The target is an AsnC family transcriptional regulator from Bacilli.

Target sequence: MDQTDKRIIALLREDSRQSYKHIAQAVHLSQPAVKERILKLIDRNAITKFTIETPVHNDEVIAFIYIKTTNCQELEIYVSQSVETIHCYRMAGTYNYCLEVHATDNLKLLEFQKSLRVFGPSQLHIITEKIR

Starting minibinder: GNGEITVSMEFRVGGRLIPLEATYSAEDLPESIREIRRDIRRTERLMRRVASARLSPAERRRAMRLLRLFRHILRLVLEDLEEARRAQ

Co-folded model of the target and the binder:
Amino acid sequence: MDQTDKRIIALLREDSRQSYKHIAQAVHLSQPAVKERILKLIDRNAITKFTIETPVHNDEVIAFIYIKTTNCQELEIYVSQSVETIHCYRMAGTYNYCLEVHATDNLKLLEFQKSLRVFGPSQLHIITEKIR
Amino acid sequence: GNGEITVSMEFRVGGRLIPLEATYSAEDLPESIREIRRDIRRTERLMRRVASARLSPAERRRAMRLLRLFRHILRLVLEDLEEARRAQ
Repeated sequence: MDQTDKRIIALLREDSRQSYKHIAQAVHLSQPAVKERILKLIDRNAITKFTIETPVHNDEVIAFIYIKTTNCQELEIYVSQSVETIHCYRMAGTYNYCLEVHATDNLKLLEFQKSLRVFGPSQLHIITEKIR
Repeated sequence: GNGEITVSMEFRVGGRLIPLEATYSAEDLPESIREIRRDIRRTERLMRRVASARLSPAERRRAMRLLRLFRHILRLVLEDLEEARRAQ
């Protein structure tokens, strides 16, 4: 992946609905050259998906759940099957897992945290503001 | 397992940082129920302070929304713990 590809990715991170025309102008390439680069990035999983960003609102609760567990594989299988977990990260420190969780209501969020109790202690931090 | 569970949030209002936290466990239901009830009362005291503080209307509304959210979460936890105690 060269510097032009990195620049294309950066532009798409800011606005993934940008046209090939606007990207091509920004990186000084033709539209077909930009299209070809993007298709190659997708094909080799350098771009994995296009998605949306929504604000933090009353109609969805966003939280991070930190878990300390020795049952690592069991936790990973469990969370891979959950609809609430957007991302699951393994990390060093007091807790060895961090889950980004989106829930449509507080009851479902608490039920999900409670279901993790068999794996070990957890901390649920409710996100109150998204800065960027 | 019956690991300890913490629920928390933190926000700024009026230049102050307001941390909120509650911890409970299924291993000592009477103690956890007492602690959650205490946390609810603490949250309600903070709500009264926000209601009377010199804040912009927008800051007051946001702080009250977040405090009501945390209180609601604690009430759900309390209901679950009391149901679990009745089942013992």

Every structure and outcome here is a computed prediction, and none comes from an experiment.

What happens when the binder takes F11Y in its first strand and I73E in its second helix? The pair underperforms the start by a wide margin in silico and is dropped. Beforehand, F11 rests on target T128 and I73 on target N106, L110 and I126; afterwards, no reliable pose emerges. Burying a charge against that mostly nonpolar patch is probably costly, though either mutation could be responsible.

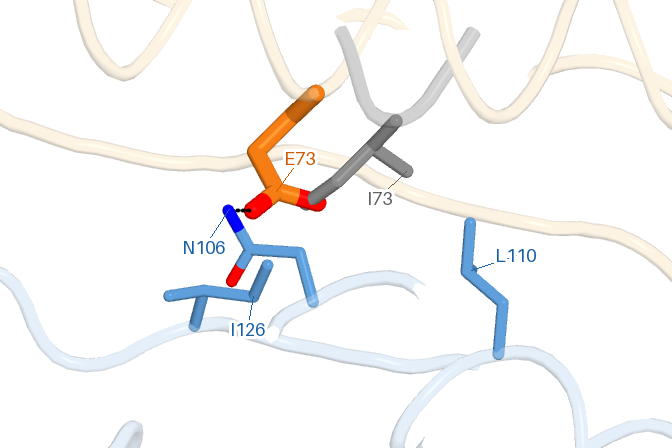
Binder mutation I73E beside target N106, L110 and I126, with the old side chain gray, the new one orange and target residues blue, as in all close-ups. Each close-up shows one of several predicted models, with close polar atoms joined by dashes; only those that persist from model to model count as bonds in the text.

How do E4P, just before the binder's first strand, and S8A, within it, fare? Together they outperform the start in silico and give the new working design. P4 keeps the backbone hydrogen bond to target S122 and adds packing on P121. A8 gives up serine's extra hydrogen bonds to target L124 and H125 but still pairs through its backbone with L124 and I126. Proline may steady the entry to the strand, though the credit cannot be divided.

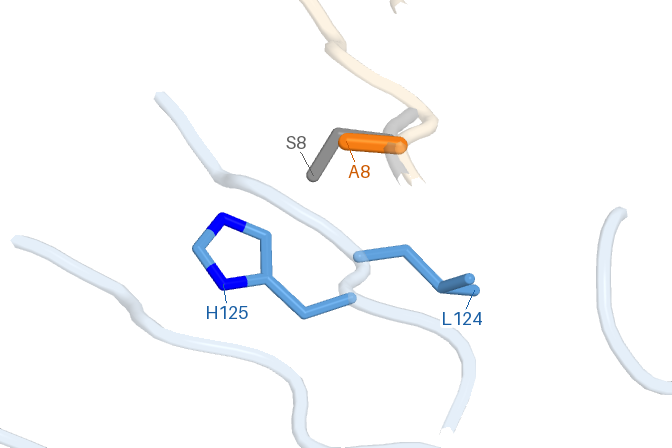
S8A with target L124 and H125.

What does T6D do in the same strand? It underperforms in silico, so threonine stays. D6 retains the backbone bonds to target Q113, S122 and L124 and even adds a hydrogen bond to Q123, while binder R62 loses one to target T128. Branched threonine suits strands better than aspartate, which may outweigh the added bond.

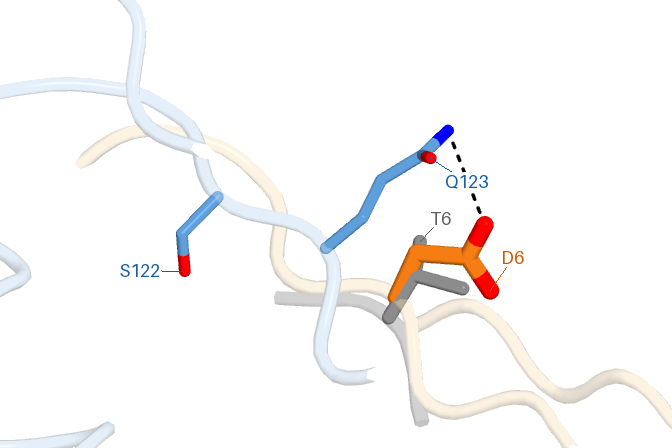
T6D with target S122 and Q123.

How does the binder respond to N2V in its opening loop and M9F in the strand? This variant falls far behind in silico and is discarded. Position 2 touches target R117 either way. M9 lies across target I126 and T128, but F9 holds only I126, and binder A8, E10 and F11 each lose a contact with those two residues. A rigid ring may pry this end of the strand away.

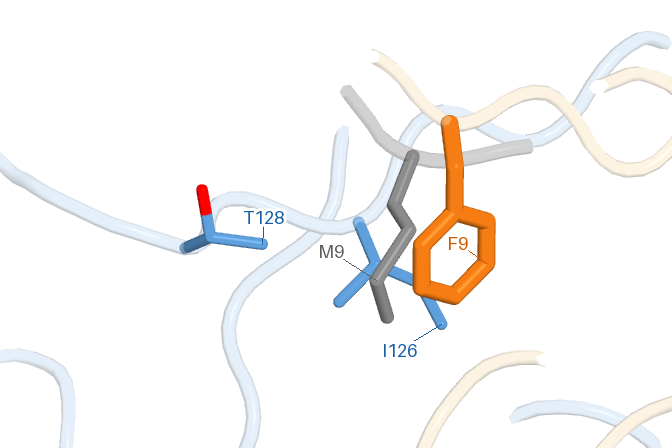
M9F with target I126 and T128.

What comes of pairing E10K in the strand with L69F in the second helix? The working design outperforms this pair in silico and stays. K10 keeps the backbone bond to target T128, and F69 extends leucine's packing on target V61 to N106 and I126. These contacts do not explain the setback, which could reflect crowding or the reversed charge.

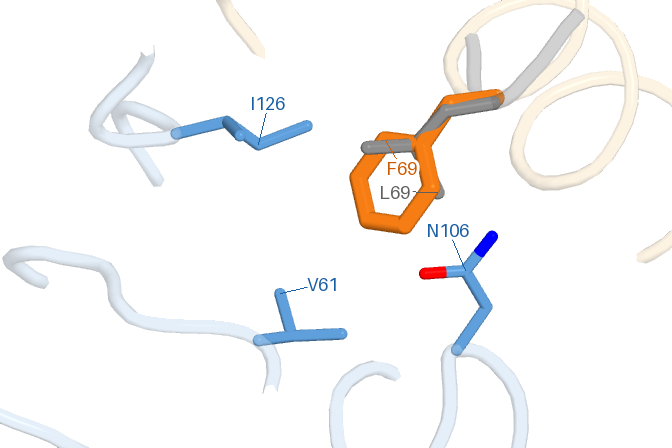
L69F with target V61, N106 and I126.

And the loop mutations N2M and A26E? They perform about level with the working design in silico and are not kept. M2 reaches target V118 as well as R117. Where A26 only grazes target R117, E26 forms salt bridges with it and K114. Such bridges may gain little if they remain exposed to water.

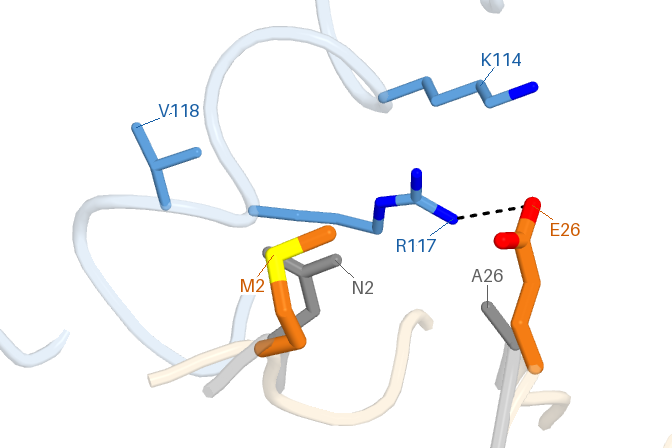
A26E and N2M with target K114, R117 and V118.

What does a round with L69N alone bring? It outperforms in silico and joins the working design. The side chain trades packing on target V61 for a hydrogen bond to target N106, and binder H72 switches from packing on N106 to bonding with it too. Binder F11 and R62 lose contacts with target T128, yet the net gain suggests that a compact amide suits this polar spot.

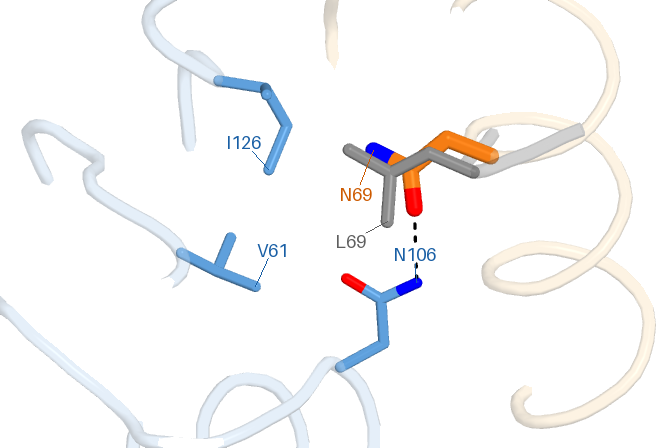
L69N with target V61, N106 and I126.

Where do R65E and L76T, both in the second helix, leave the design? Its standing in silico is essentially unchanged, and neither is adopted. Position 65 has no lasting target contact in either form. T76 keeps leucine's packing on target L107 and L110 but not N106. Both hydrogen bonds to N106 disappear, and binder R62 exchanges its salt bridge with target E129 for contacts with H57 and T128, so losses and gains may cancel.

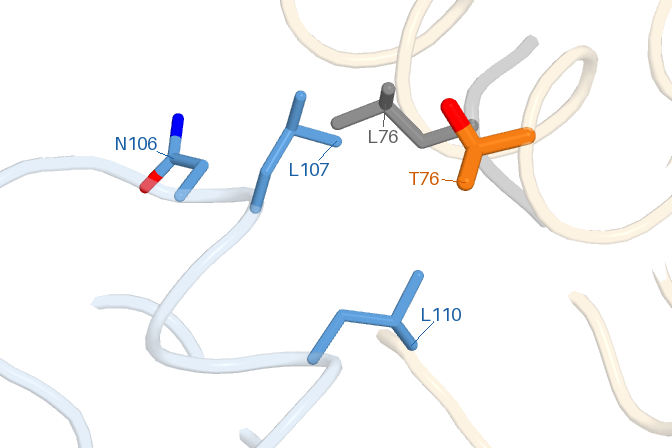
L76T with target N106, L107 and L110.

What about Y24H in the binder's second strand together with L76Y? The result in silico is another draw, leaving the working design as it is. Position 24 only brushes the target before and after. Y76 stays on target L107 and gains a hydrogen bond to E111, but leaves N106 and L110. The two bonds to N106 go again, while binder V7 now packs on L110, perhaps compensating.

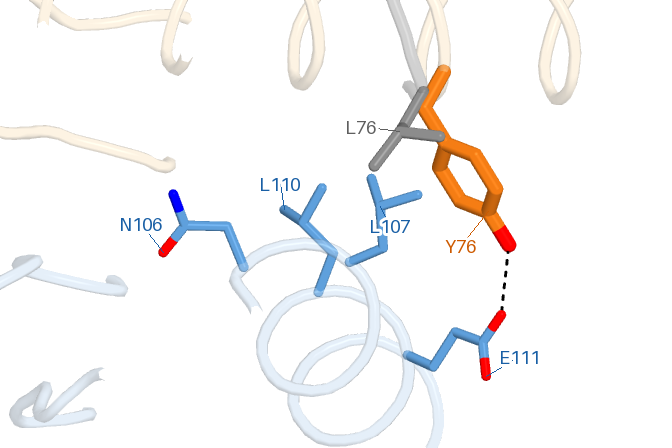
L76Y with target N106, L107, L110 and E111.

How does H72K in the second helix compare? Lysine underperforms in silico, and histidine remains. H72 hydrogen-bonds to target N106, whereas K72 hardly reaches it, and a new salt bridge from binder D80 to target R117 does not make up the difference. The compact ring probably places its polar group more precisely than a flexible lysine can.

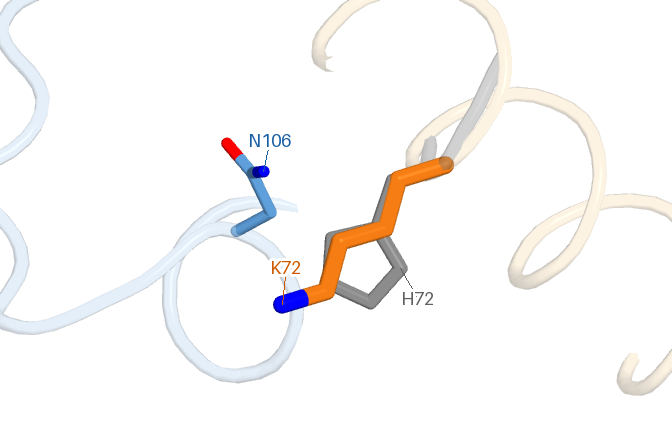
H72K with target N106.

What follows when M9F is combined with D80N in the second helix? The variant underperforms heavily in silico and is set aside. Neutral N80 loses aspartate's packing and salt bridge with target K114. F9 touches both target I126 and T128 this time, but binder E10 again loses its backbone bond to T128. That repeated loss casts suspicion on phenylalanine, although neither round tests it alone.

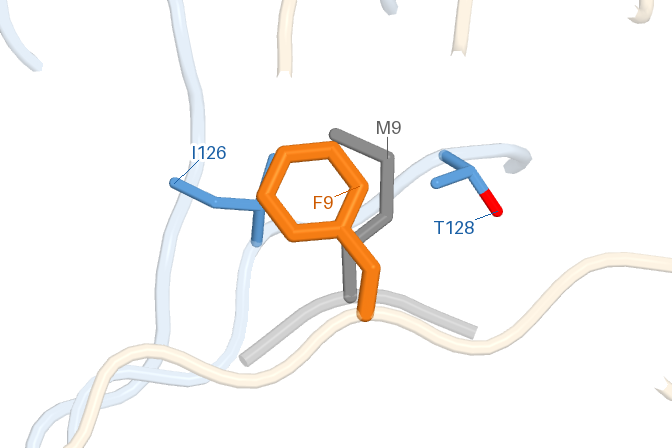
M9F with target I126 and T128.

What is the effect of G1S at the binder's tip? It neither outperforms nor underperforms in silico, so glycine stays. Both residues only skim target R117 and V118, and glycine also G120, so there is probably little here to gain or lose.

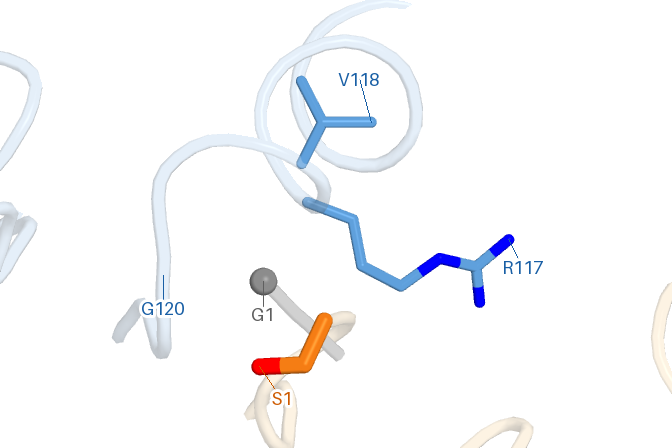
G1S with target R117, V118 and G120.

And R65T in the second helix? This round ends in a tie in silico, and R65 is retained. Neither side chain holds a steady contact with the target, which fits the position's apparent tolerance of glutamate earlier.

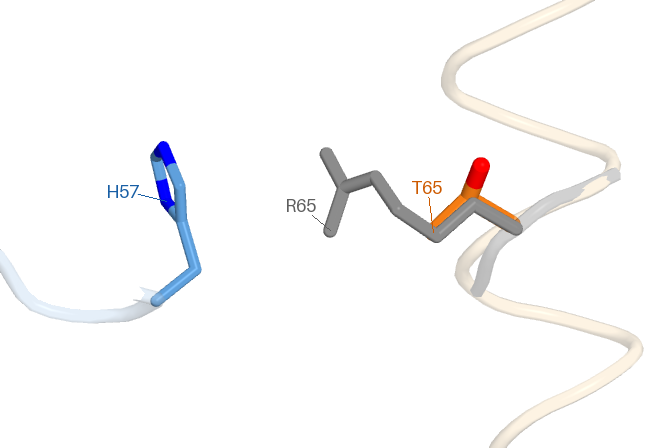
R65T with target H57.

How do F11E in the strand and L76F in the helix perform together? They trail far behind in silico and are rejected. L76 packs on target N106, L107 and L110 while F11 now barely meets T128, and the variant has no dependable pose. Since tyrosine is tolerated at 76, F11E is the likelier cause, perhaps by disturbing the binder's own fold, but that remains an inference.

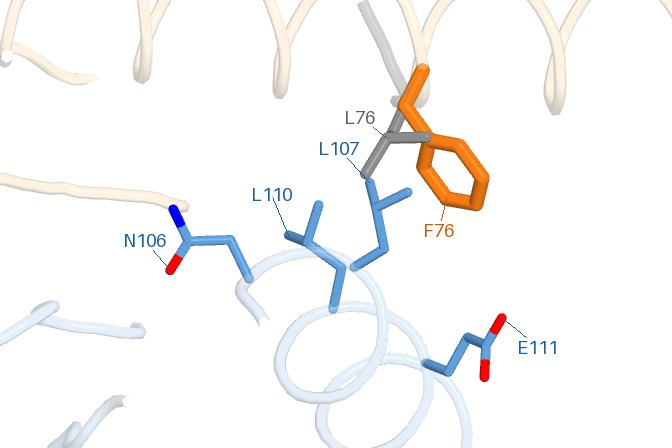
L76F with target N106, L107, L110 and E111.

What do the strand mutations I5E and E10S bring? The pair outperforms in silico, and both enter the working design. I5 packs on target Q113 and R117; E5 leaves Q113 but adds a salt bridge to R117, against which binder A26 now also rests. S10 preserves the backbone bond to target T128. Charge pairing is a plausible source of the gain, though serine may contribute.

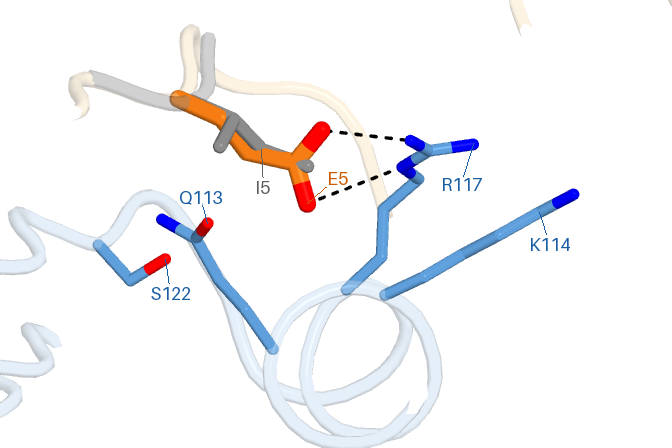
I5E with target Q113, K114, R117 and S122.

What happens with T6H in the strand and N69T in the helix? They underperform in silico and are not carried forward. H6 keeps threonine's contacts, but neighboring P4 loses its backbone bond to target S122. The shorter T69 scarcely touches target N106, forfeiting asparagine's hydrogen bond. Either change could account for the decline.

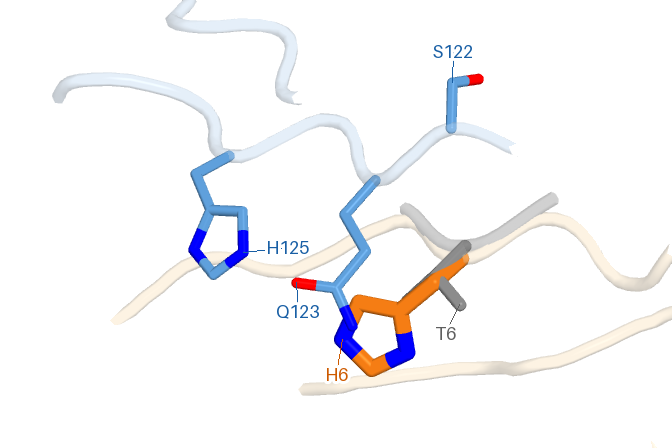
T6H with target S122, Q123 and H125.

How does the design take E5K along with N69H? The working design outperforms this variant in silico and stands. H69 still hydrogen-bonds to target N106. K5, however, loses the salt bridge to target R117 and shifts onto Q113 and K114, while binder A26 also leaves R117. A positive charge probably fits poorly among these basic residues, though histidine is not cleared.

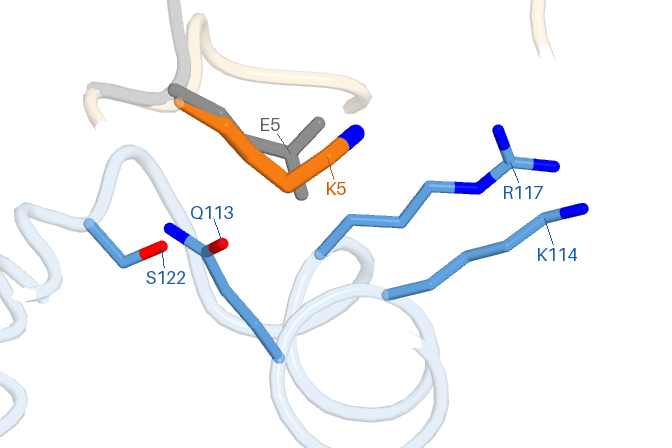
E5K with target Q113, K114, R117 and S122.

The best design overall carries E4P, I5E, S8A, E10S and L69N. It outperforms the start by a large margin in silico, and its interface is predicted with confidence.

Final sequence: GNGPETVAMSFRVGGRLIPLEATYSAEDLPESIREIRRDIRRTERLMRRVASARLSPAERRRAMRLLRNFRHILRLVLEDLEEARRAQ

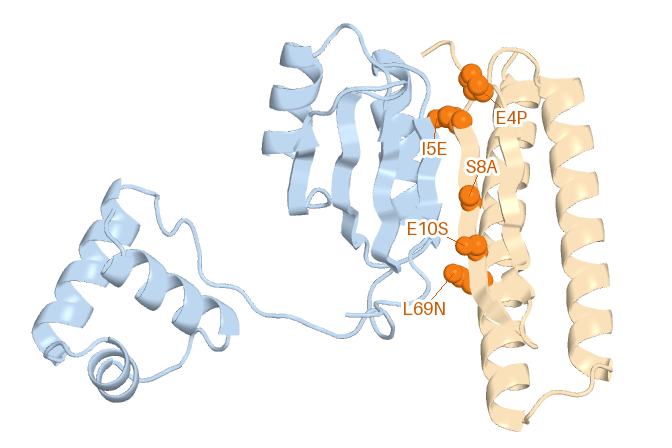
The whole final complex, with the target pale blue, the binder pale orange and side chains that differ from the start as orange spheres.

The predictions favor a binder whose positions 4 to 10 run along the target's strand, making backbone bonds to S122, L124, I126 and T128. That stretch does best with proline at 4, an acid at 5 facing target R117, threonine at 6, small residues at 8 and 10, and nonpolar V7 and M9 on target L124 and I126. On the binder's second helix, the favored arrangement has N69 and H72 hydrogen-bonding to target N106, nonpolar I73, L76 and V77 covering the patch around target L110, and D80 pairing with target K114. Binder positions 1 and 65 appear permissive, and 76 accepts some variation.

The predictions argue against aspartate at binder position 6 and lysine at 72. With less certainty, because these were tested only in pairs, they also disfavor phenylalanine at 9 or 69, lysine at 5, a charge at 73, loss of the acid at 80 and replacement of F11. Extra contacts alone do not reliably improve predicted binding, especially when the strand pairing suffers.